# Contacts of a Helical Minibinder with the H23–R57 Face of Dihydrofolate Reductase

The target is dihydrofolate reductase from an unclassified *Candidatus* Epulonipiscium, an enzyme that reduces dihydrofolate to tetrahydrofolate. The binder is a minibinder of 92 residues. All structures here are computed models, and whether an edit helps or hurts binding is likewise a computed judgement, not a measurement.

Target sequence: MINMIVATSTNNLIGCDNKMPWHISEDLRYFKEKTMQSTVVMGRKTFESIGKPLPNRRNIVLTHNKNFSYPNIEVFHSIEETLSHLQTLENSFIIGGGEIYKSFLPYADKLFITLIDKTVEGDTAFVEYKQDFKCISRIEKTDLSCDLQYEFTEWVRI

Starting binder sequence: SMKFDFKKFGGGSGRLERMYYDLMDALRRGISDEESMELYRRAREAFENGDVEELLSALKALDRNEDLPEEVKDMLRNFMYKLDFYYLDFNQ

Co-folded model of the target and the binder:
């Protein structure tokens, strides 16, 4: 099962690697819970923003740079190469960034989308998913520390 | 064992520590009231002690100050996000 996991604003923007205009501790815990002991797939820019492999997860980094390497990650250079490995796994999680979400959307079975009730300025949008996926779970939350409403949502391909 | 090493994280070149100092400079310039200045001092002490939970608590309280420039509040939220992300995953 190929999953995507993301937090988006009301205007469907994802945080850029160096710009996250919200902080919701429960969403960060949710991300860890969903991806722990699984495989995570990310672009090189997202990996460099994190700075090192996420612990207790298999880390796959997708890049065109044939010379890119880092200890304790697996580097792939094409969508096709990556998909052939993911198809053997019970679960894998696409964790960004924007180009990687776009490339893997056609192959995603399930989306975990945290919908944050905040309109933000930014330059990176999440993919348009609502025409091809239906919501099967929606849990409403409030972050009391910043009075921010958000929802954990799960979507499956129609 | 709960003392977080800010120098190890954020891209391997002390990026998280650099973000902290940039944020604290912006906060010092943007704060105009004593209550927020006390929160600033608490944040500084928490950072020096490696106390992530106290640092996040002080910064969250500063984020509630509506007189701070939005640019500074964006820096606050971005830093808190990065710090909390690393703390949850890399502090076991």
């Amino acid at each position: 099962m190929i999953n995507m996991i993301v937090a988006t604003s009301t205007n469907n923007l994802i945080g850029c690697d160096n710009k996250m205009p919200w902080h919701i501790s429960e969403d960060l815990r949710y991300f860890k819970e969903k991806t722990m002991q699984s495989t995570v797939v990310m672009g090189r820019k997202t990996f460099e923003s994190i700075g090192k492999p996420l612990p207790n997860r298999r880390n796959i980094v997708l890049t065109h740079n044939k010379n890119f390497s880092y200890p304790n990650i697996e580097v792939f250079h094409s969508i096709e190469e990556t998909l052939s490995h993911l198809q053997t796994l019970e679960n894998s999680f696409i964790i960004g960034g924007g180009e990687i979400y776009k490339s893997f959307l056609p192959y995603a079975d399930k989306l975990f989308i945290t919908l944050i009730d905040k309109t933000v300025e930014g330059d990176t949008a999440f993919v348009e998913y609502k025409q091809d996926f239906k919501c099967i779970s929606r849990i409403e939350k409030t972050d009391l520390s910043c009075d921010l409403q958000y929802e954990f949502t799960e979507w499956v391909r129609i | 064992s709960m003392k977080f090493d800010f120098k190890k994280f954020g891209g391997g070149s002390g990026r998280l520590e650099r973000m902290y100092y940039d944020l604290m400079d912006a906060l010092r310039r943007g704060i105009s009231d004593e209550e927020s200045m006390e929160l600033y001092r608490r944040a500084r002490e928490a950072f020096e002690n490696g106390d992530v939970e106290e640092l996040l608590s002080a910064l969250k309280a500063l984020d509630r100050n509506e007189d701070l420039p939005e640019e500074v509040k964006d820096m606050l939220r971005n830093f808190m996000y990065k710090l909390d992300f690393y703390y949850l995953d890399f502090n076991q």

## The site and the starting interface

The target site combines a loop (N18 to H23), a helix (S25 to K32), the start of another helix (S49, I50) and a loop from K52 to R57. K118, L144 and S145 lie at its margin. It offers greasy surface at L28, F31, I50 and L54, polar groups at H23, S25 and S49, and positive charge at K32, K52, R57 and K118.

The binder meets this site mainly through helix 4. In the starting model, binder R77 and N78 face the target's 18–22 loop, D84 hydrogen-bonds to H23 and S25, F85 sits among L28, F31, I50 and L54, and D89 forms a salt bridge with R57. Helix 3 runs near H23 and S145, and the loop residue F9 rests against K52. The starting binder is the first incumbent; each design below is built on the incumbent and compared with it.

## Helix 4 along the greasy groove

The design F85E/Y86L/L88D is predicted to be strongly deleterious, and the incumbent stands. In the incumbent, F85 fills a pocket formed by target L28, F31, I50 and L54. Y86 hydrogen-bonds to the backbone of S49 and I50, and L88 lies against L28 and R29. The edited complex is not modelled with confidence, so its new contacts cannot be read. A likely reason is that two of the edits put negative charge where the target is largely greasy, though the three effects cannot be separated.

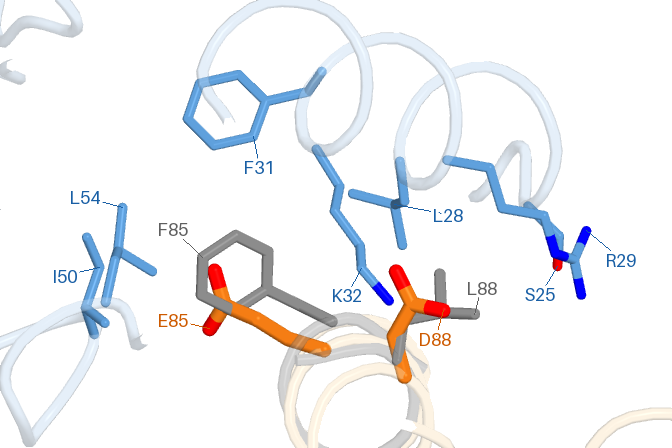
Close-up of F85E and L88D, with the old side chains in gray, the new ones in orange and target residues including L28, F31, I50 and L54 in blue. The close-ups each come from a single predicted structure, whose polar contacts are dashed; the text follows the consensus of the predictions, so the two can differ.

K8Y/R77I/L88M comes out neutral in the prediction and is not carried forward. M88 keeps the contacts of L88 with target L28 and R29, adds S25, and retains the backbone hydrogen bond to K32. I77 still covers P21 and W22, without the positive charge that R77 holds near K118. Y8, like K8, only grazes K52, while F9 loses its contact there. The balance probably reflects greasy side chains of adequate size at 77 and 88.

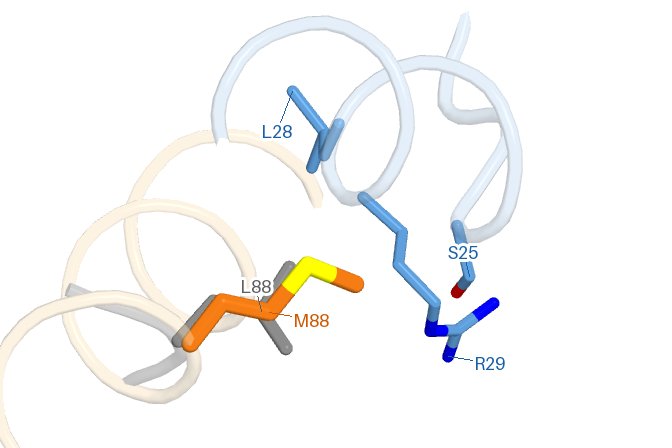
Close-up of L88M beside target residues S25, L28 and R29.

With M80Q/K82N/D89Y, predicted affinity is essentially unchanged, so the incumbent stays. Q80 still touches target H23. N82 gives up the hydrogen bonds K82 makes to S49 and to the backbone of D17. Y89 loses the salt bridge of D89 with R57 but lies against F31, K32, L54 and R57, and its side chain hydrogen-bonds to the backbone of L28 and K32. The broad, partly polar tyrosine ring may offset what is lost at 82 and 89.

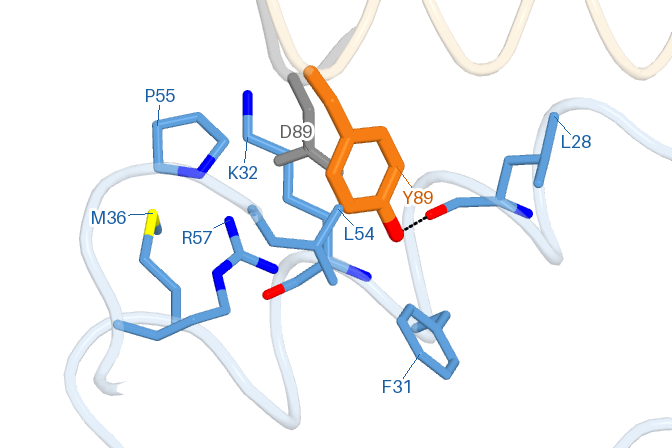
Close-up of D89Y among target residues L28, F31, K32, L54 and R57.

## Helix 3 beside H23 and S145

L56F, a single edit, is predicted to be deleterious and is dropped. L56 on helix 3 only skims target H23, whereas F56 makes fuller contact with it. At the same time F90, on helix 4, loses its contact with L54. The larger phenyl ring may disturb the fit between the helices and the target, but the contacts alone do not settle this.

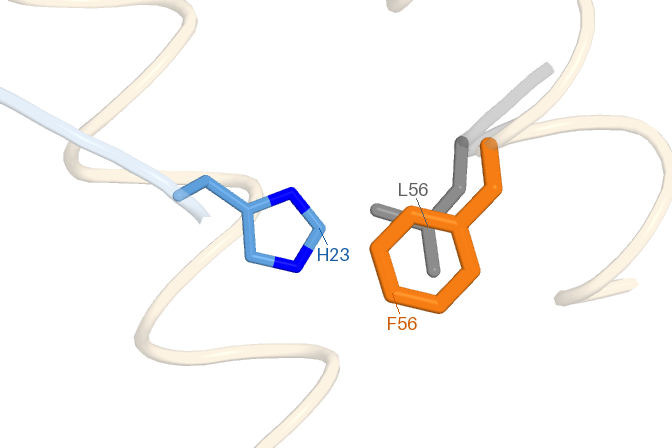
Close-up of L56F next to target residue H23.

R64A, also a single edit, is predicted to be neutral; the incumbent is retained. R64 makes only slight contact with target S145, and A64 makes no lasting contact at all. Nearby, K60 picks up hydrogen bonds to the side chain and backbone of H23. The simplest inference is that trimming a long side chain costs little where it was hardly engaged.

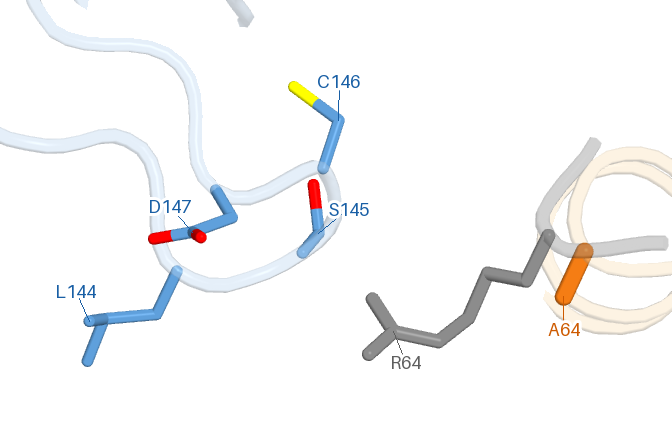
Close-up of R64A near target residues L144, S145, C146 and D147.

## The polar contact at H23 and S25

R15I/D84L falls behind the incumbent in the prediction and is set aside. D84 on helix 4 hydrogen-bonds to target H23 and S25; L84 keeps contact with S25 and L28 but cannot form those bonds. I15, in a loop, skims E48 to G51 much as R15 skims E48 and S49. Some hydrogen bonds appear, from K60 to S145 and from K82 to the backbone of S49, while Y86 loses one to the backbone of S49. Swapping a charged, polar side chain for a greasy one beside H23 and S25 is a plausible cause, although R15I is not ruled out.

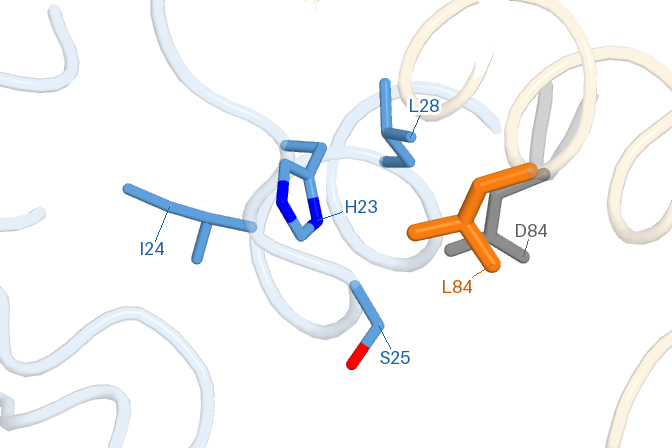
Close-up of D84L with target residues H23, S25 and L28.

For R15N/L88D, predicted affinity is far lower, and neither edit is kept. R15 has only light contact with target E48 and S49. L88 is more deeply involved, resting on L28 and R29 with a backbone hydrogen bond to K32. The model gives no trustworthy placement for the edited binder. Aspartate's charge suits the greasy face of L28 poorly, which may be why this pair fares so differently from the earlier design containing L88M.

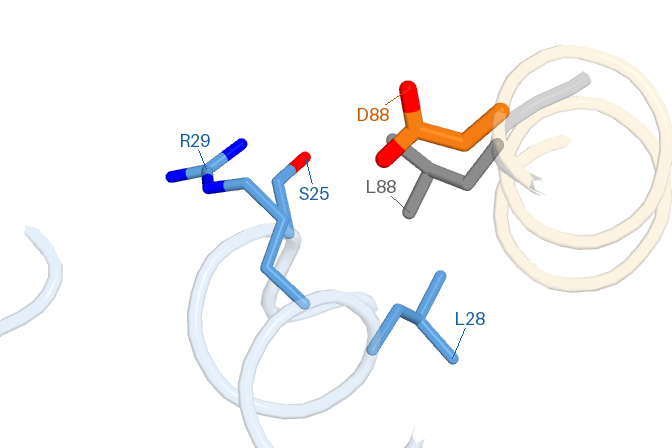
Close-up of L88D beside target residues S25, L28 and R29.

The pair M80F/K82L is predicted to be strongly deleterious, leaving the incumbent in place. M80 leans on target H23, and K82 hydrogen-bonds to S49 and to the backbone of D17. After the edits the binding pose is uncertain, so no replacement contacts can be described. F80 brings a bulky, rigid ring and L82 cannot hydrogen-bond through its side chain; either could contribute, and this design does not separate them.

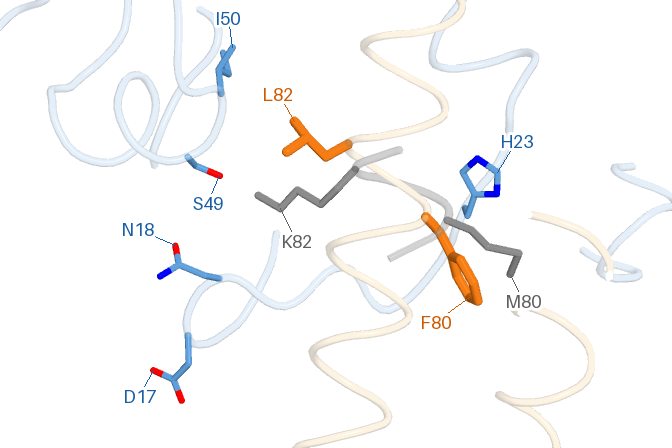
Close-up of M80F and K82L with target residues D17, N18, H23, S49 and I50.

D84A, tested alone, is predicted to be strongly deleterious, and D84 remains. The aspartate hydrogen-bonds to target H23 and S25 and also touches H23 and L28. Alanine's short methyl group can offer no such hydrogen bonds, and the modelled complex loses its confident placement. Because nothing else changes, the predicted loss belongs to this position, most likely to the missing polar group.

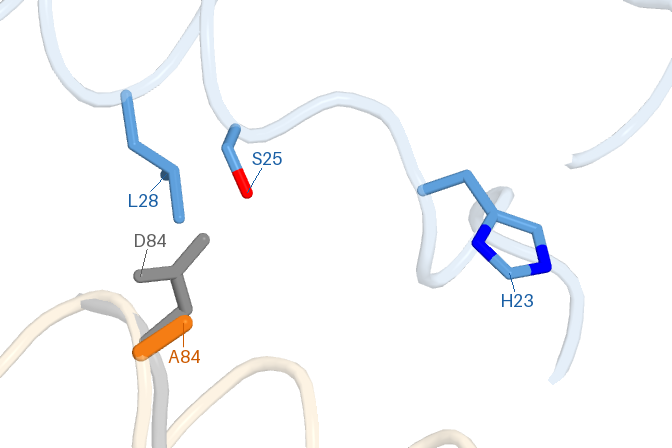
Close-up of D84A with target residues H23, S25 and L28.

## From S145 to the loop before H23

R64Q/K82G is predicted to be deleterious and goes no further. Q64 gains a hydrogen bond to the backbone of target S145, where R64 made only light contact. G82 has no side chain to replace the hydrogen bonds of K82 to S49 and to the backbone of D17. N82 also lost those bonds in an earlier, neutral design, so their loss may not be the whole story; glycine also tends to loosen a helix.

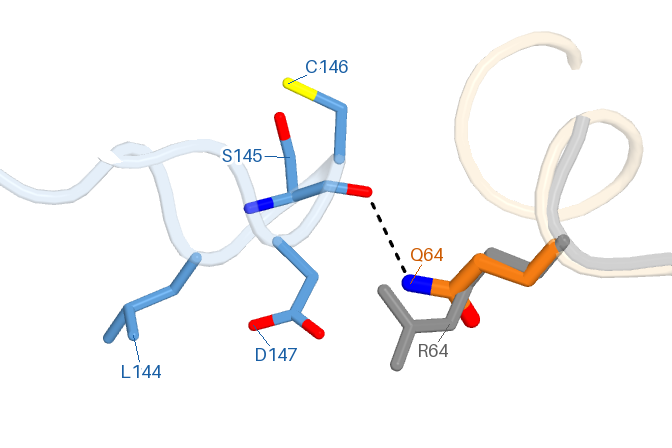
Close-up of R64Q near target residues L144, S145, C146 and D147.

N78Q/K82T/F85V comes out behind in the prediction, and the incumbent is unchanged. N78 touches target K19 and bonds to the backbone of M20 through both its side chain and its own backbone; Q78 merely rests on M20. T82 loses the contacts of K82. V85 reaches only L28, giving up F31, I50 and L54. R15 gains a hydrogen bond to the backbone of I50, which does not make up the difference. The smaller side chain at 85 probably fills the greasy pocket less well, but the share of each edit is unknown.

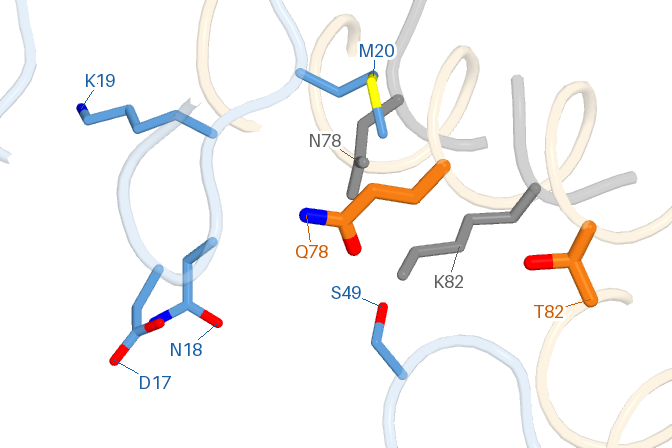
Close-up of N78Q and K82T with target residues D17, N18, K19, M20 and S49.

Combining R15M/M80F/D84Q is predicted to be strongly deleterious; none of the three is adopted. The incumbent's D84 hydrogen-bonds to target H23 and S25, M80 lies on H23, and R15 stays at the fringe near E48 and S49. The edited model is too uncertain to show what Q84 or F80 does. Glutamine is polar but lacks aspartate's negative charge, which may matter here, though F80 is an equally open explanation.

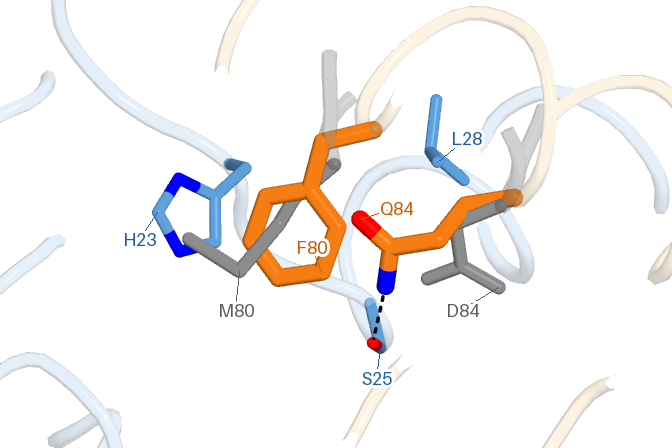
Close-up of M80F and D84Q with target residues H23, S25 and L28.

## Both ends of helix 4

D89N, a single edit, is predicted to be strongly beneficial and becomes the incumbent. D89 forms a salt bridge with target R57 and touches K32 and P55. N89 instead hydrogen-bonds to R57 and rests against L54. On paper this is a thinner set of contacts, so the contacts do not explain the size of the gain. One possibility is that neutral asparagine gives up water more cheaply than charged aspartate while still reaching R57.

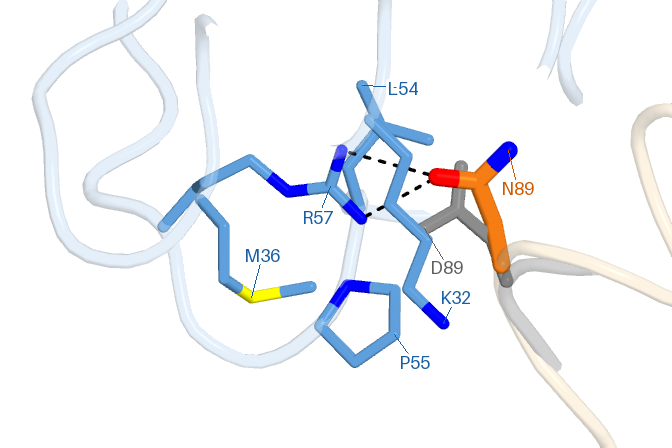
Close-up of D89N with target residues K32, L54, P55 and R57.

Built on D89N, the design D74L/N78S/D84E is predicted to be beneficial, and all three edits join the incumbent. D74 had no steady target contact, whereas L74 covers K19 and P21. S78 keeps a side-chain hydrogen bond to the backbone of M20 but gives up the one to N18 and the contact with K19. E84 preserves the hydrogen bonds to H23 and S25 along with the negative charge. The new greasy contact at 74 is a reasonable source of the gain, but no design isolates it.

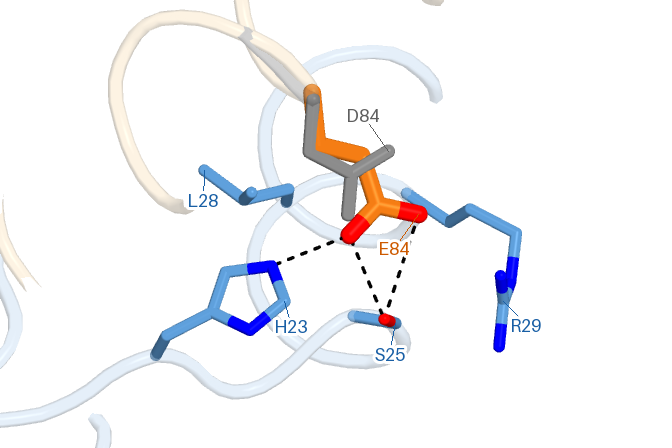
Close-up of D84E with target residues H23, S25, L28 and R29.

F9N/R77Y is predicted to be neutral, and the incumbent keeps F9 and R77. N9 only brushes target K52, where F9 made fuller contact. Y77 still covers P21 and W22 and takes away the positive charge near K118. R15 also gains a salt bridge with D17, and M80 a backbone hydrogen bond to H23. An aromatic ring seems able to stand in for arginine over P21 and W22, perhaps balancing the weaker contact at 9.

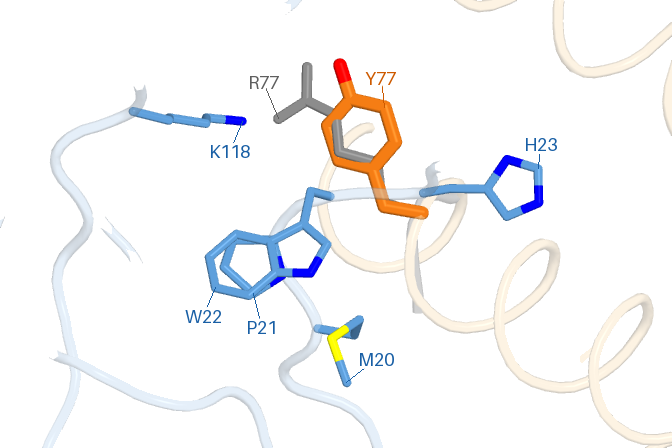
Close-up of R77Y with target residues M20, P21, W22, H23 and K118.

## The centre and tail of helix 4

For M80L/Y81L, predicted affinity is much lower, so M80 and Y81 stay. L80 still touches target H23, and L81 still touches M20 and L28 and adds H23. K8 loses its backbone hydrogen bond to K52. These contacts look nearly intact and do not account for so large a loss. Leucine lacks tyrosine's ring and hydroxyl, which may matter at 81, but the two edits cannot be told apart.

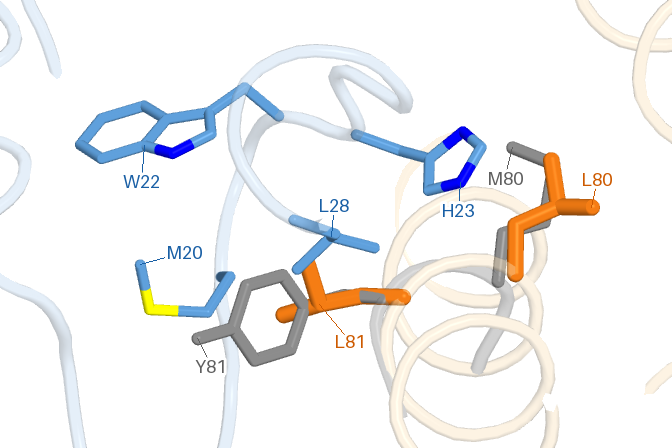
Close-up of M80L and Y81L with target residues M20, W22, H23 and L28.

E84Y/Y86M is predicted to be deleterious and is not carried forward. Y84 contacts target H23, S25 and L28 and hydrogen-bonds to R29, but it loses the hydrogen bonds of E84 to H23 and S25. M86 only grazes I50 and cannot replace the side-chain hydrogen bonds of Y86 to the backbone of S49 and I50. Lost polar contact at both positions is the likely reason, with the shares unresolved.

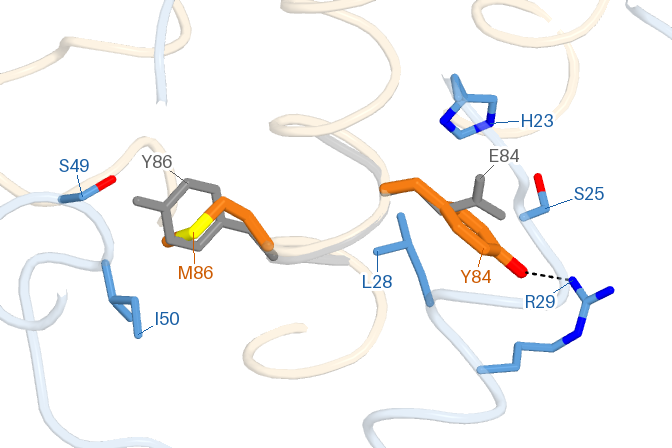
Close-up of E84Y and Y86M with target residues H23, S25, R29, S49 and I50.

L62I/N91Y comes out ahead in the prediction, and both edits enter the incumbent. Neither position, on helix 3 or near the end of helix 4, has a steady target contact before or after the change. The only listed difference at the interface is that F90 no longer touches target P53. The contacts therefore give no explanation; any benefit may act through the binder's own fold, which is only a guess.

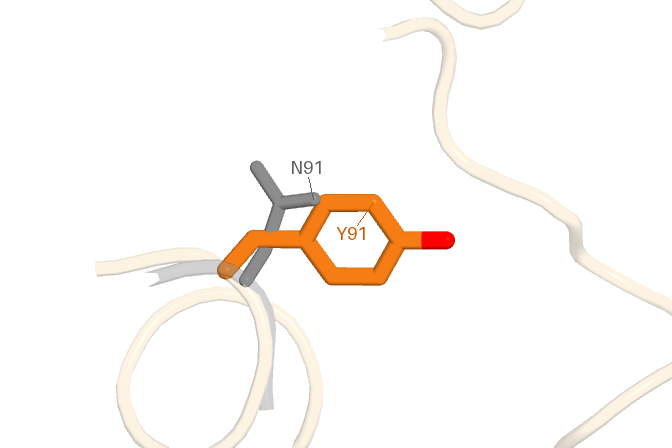
Close-up of N91Y, where no target residue is close enough to be drawn.

## The best predicted binder

The overall best is the incumbent carrying L62I, D74L, N78S, D84E, D89N and N91Y. Relative to the start, its predicted affinity is far higher, and its interface is modelled with confidence.

Best binder sequence: SMKFDFKKFGGGSGRLERMYYDLMDALRRGISDEESMELYRRAREAFENGDVEELLSALKAIDRNEDLPEEVKLMLRSFMYKLEFYYLNFYQ

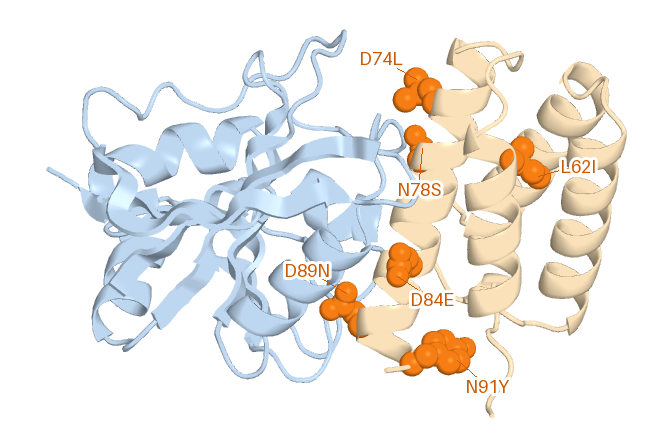
The whole final complex, with the target in pale blue, the binder in pale orange and the side chains that differ from the start as orange spheres.

## What this target wants from a binder

The predictions favor a helix that sets greasy side chains against target L28, F31, I50 and L54 and keeps polar ones at defined points. Position 85 appears to want a large aromatic such as phenylalanine, since designs with valine or glutamate there fall behind, though always alongside other edits. Position 88 tolerates leucine or methionine; both designs with aspartate there fare very badly.

Position 84 is the clearest requirement. It should carry an acid that hydrogen-bonds to target H23 and S25: alanine alone is predicted to be strongly deleterious, and designs with leucine, glutamine or tyrosine also lose ground. Glutamate serves within a beneficial combination. At 89, asparagine facing R57 is favored over aspartate by a clean comparison.

Over the target's 18–22 loop, the best model uses leucine at 74, a small polar serine at 78, and arginine at 77, where isoleucine and tyrosine also appear tolerable. Tyrosine at 81 and 86 is best kept, with the caution that each was changed only in company. Phenylalanine at 80 is a risk, since both designs containing it fail badly in the prediction. Lysine at 82 is a sensible default, although asparagine appears in a neutral design.

Helix 3 is more forgiving at 64, where alanine is neutral, but not at 56, where added bulk is predicted to hurt. Above all, the predictions advise against placing charge in the greasy groove or removing the acid that faces H23 and S25. They also show that counting contacts is not enough: the gains at 89 and from the 62/91 pair are not explained by contacts with the target.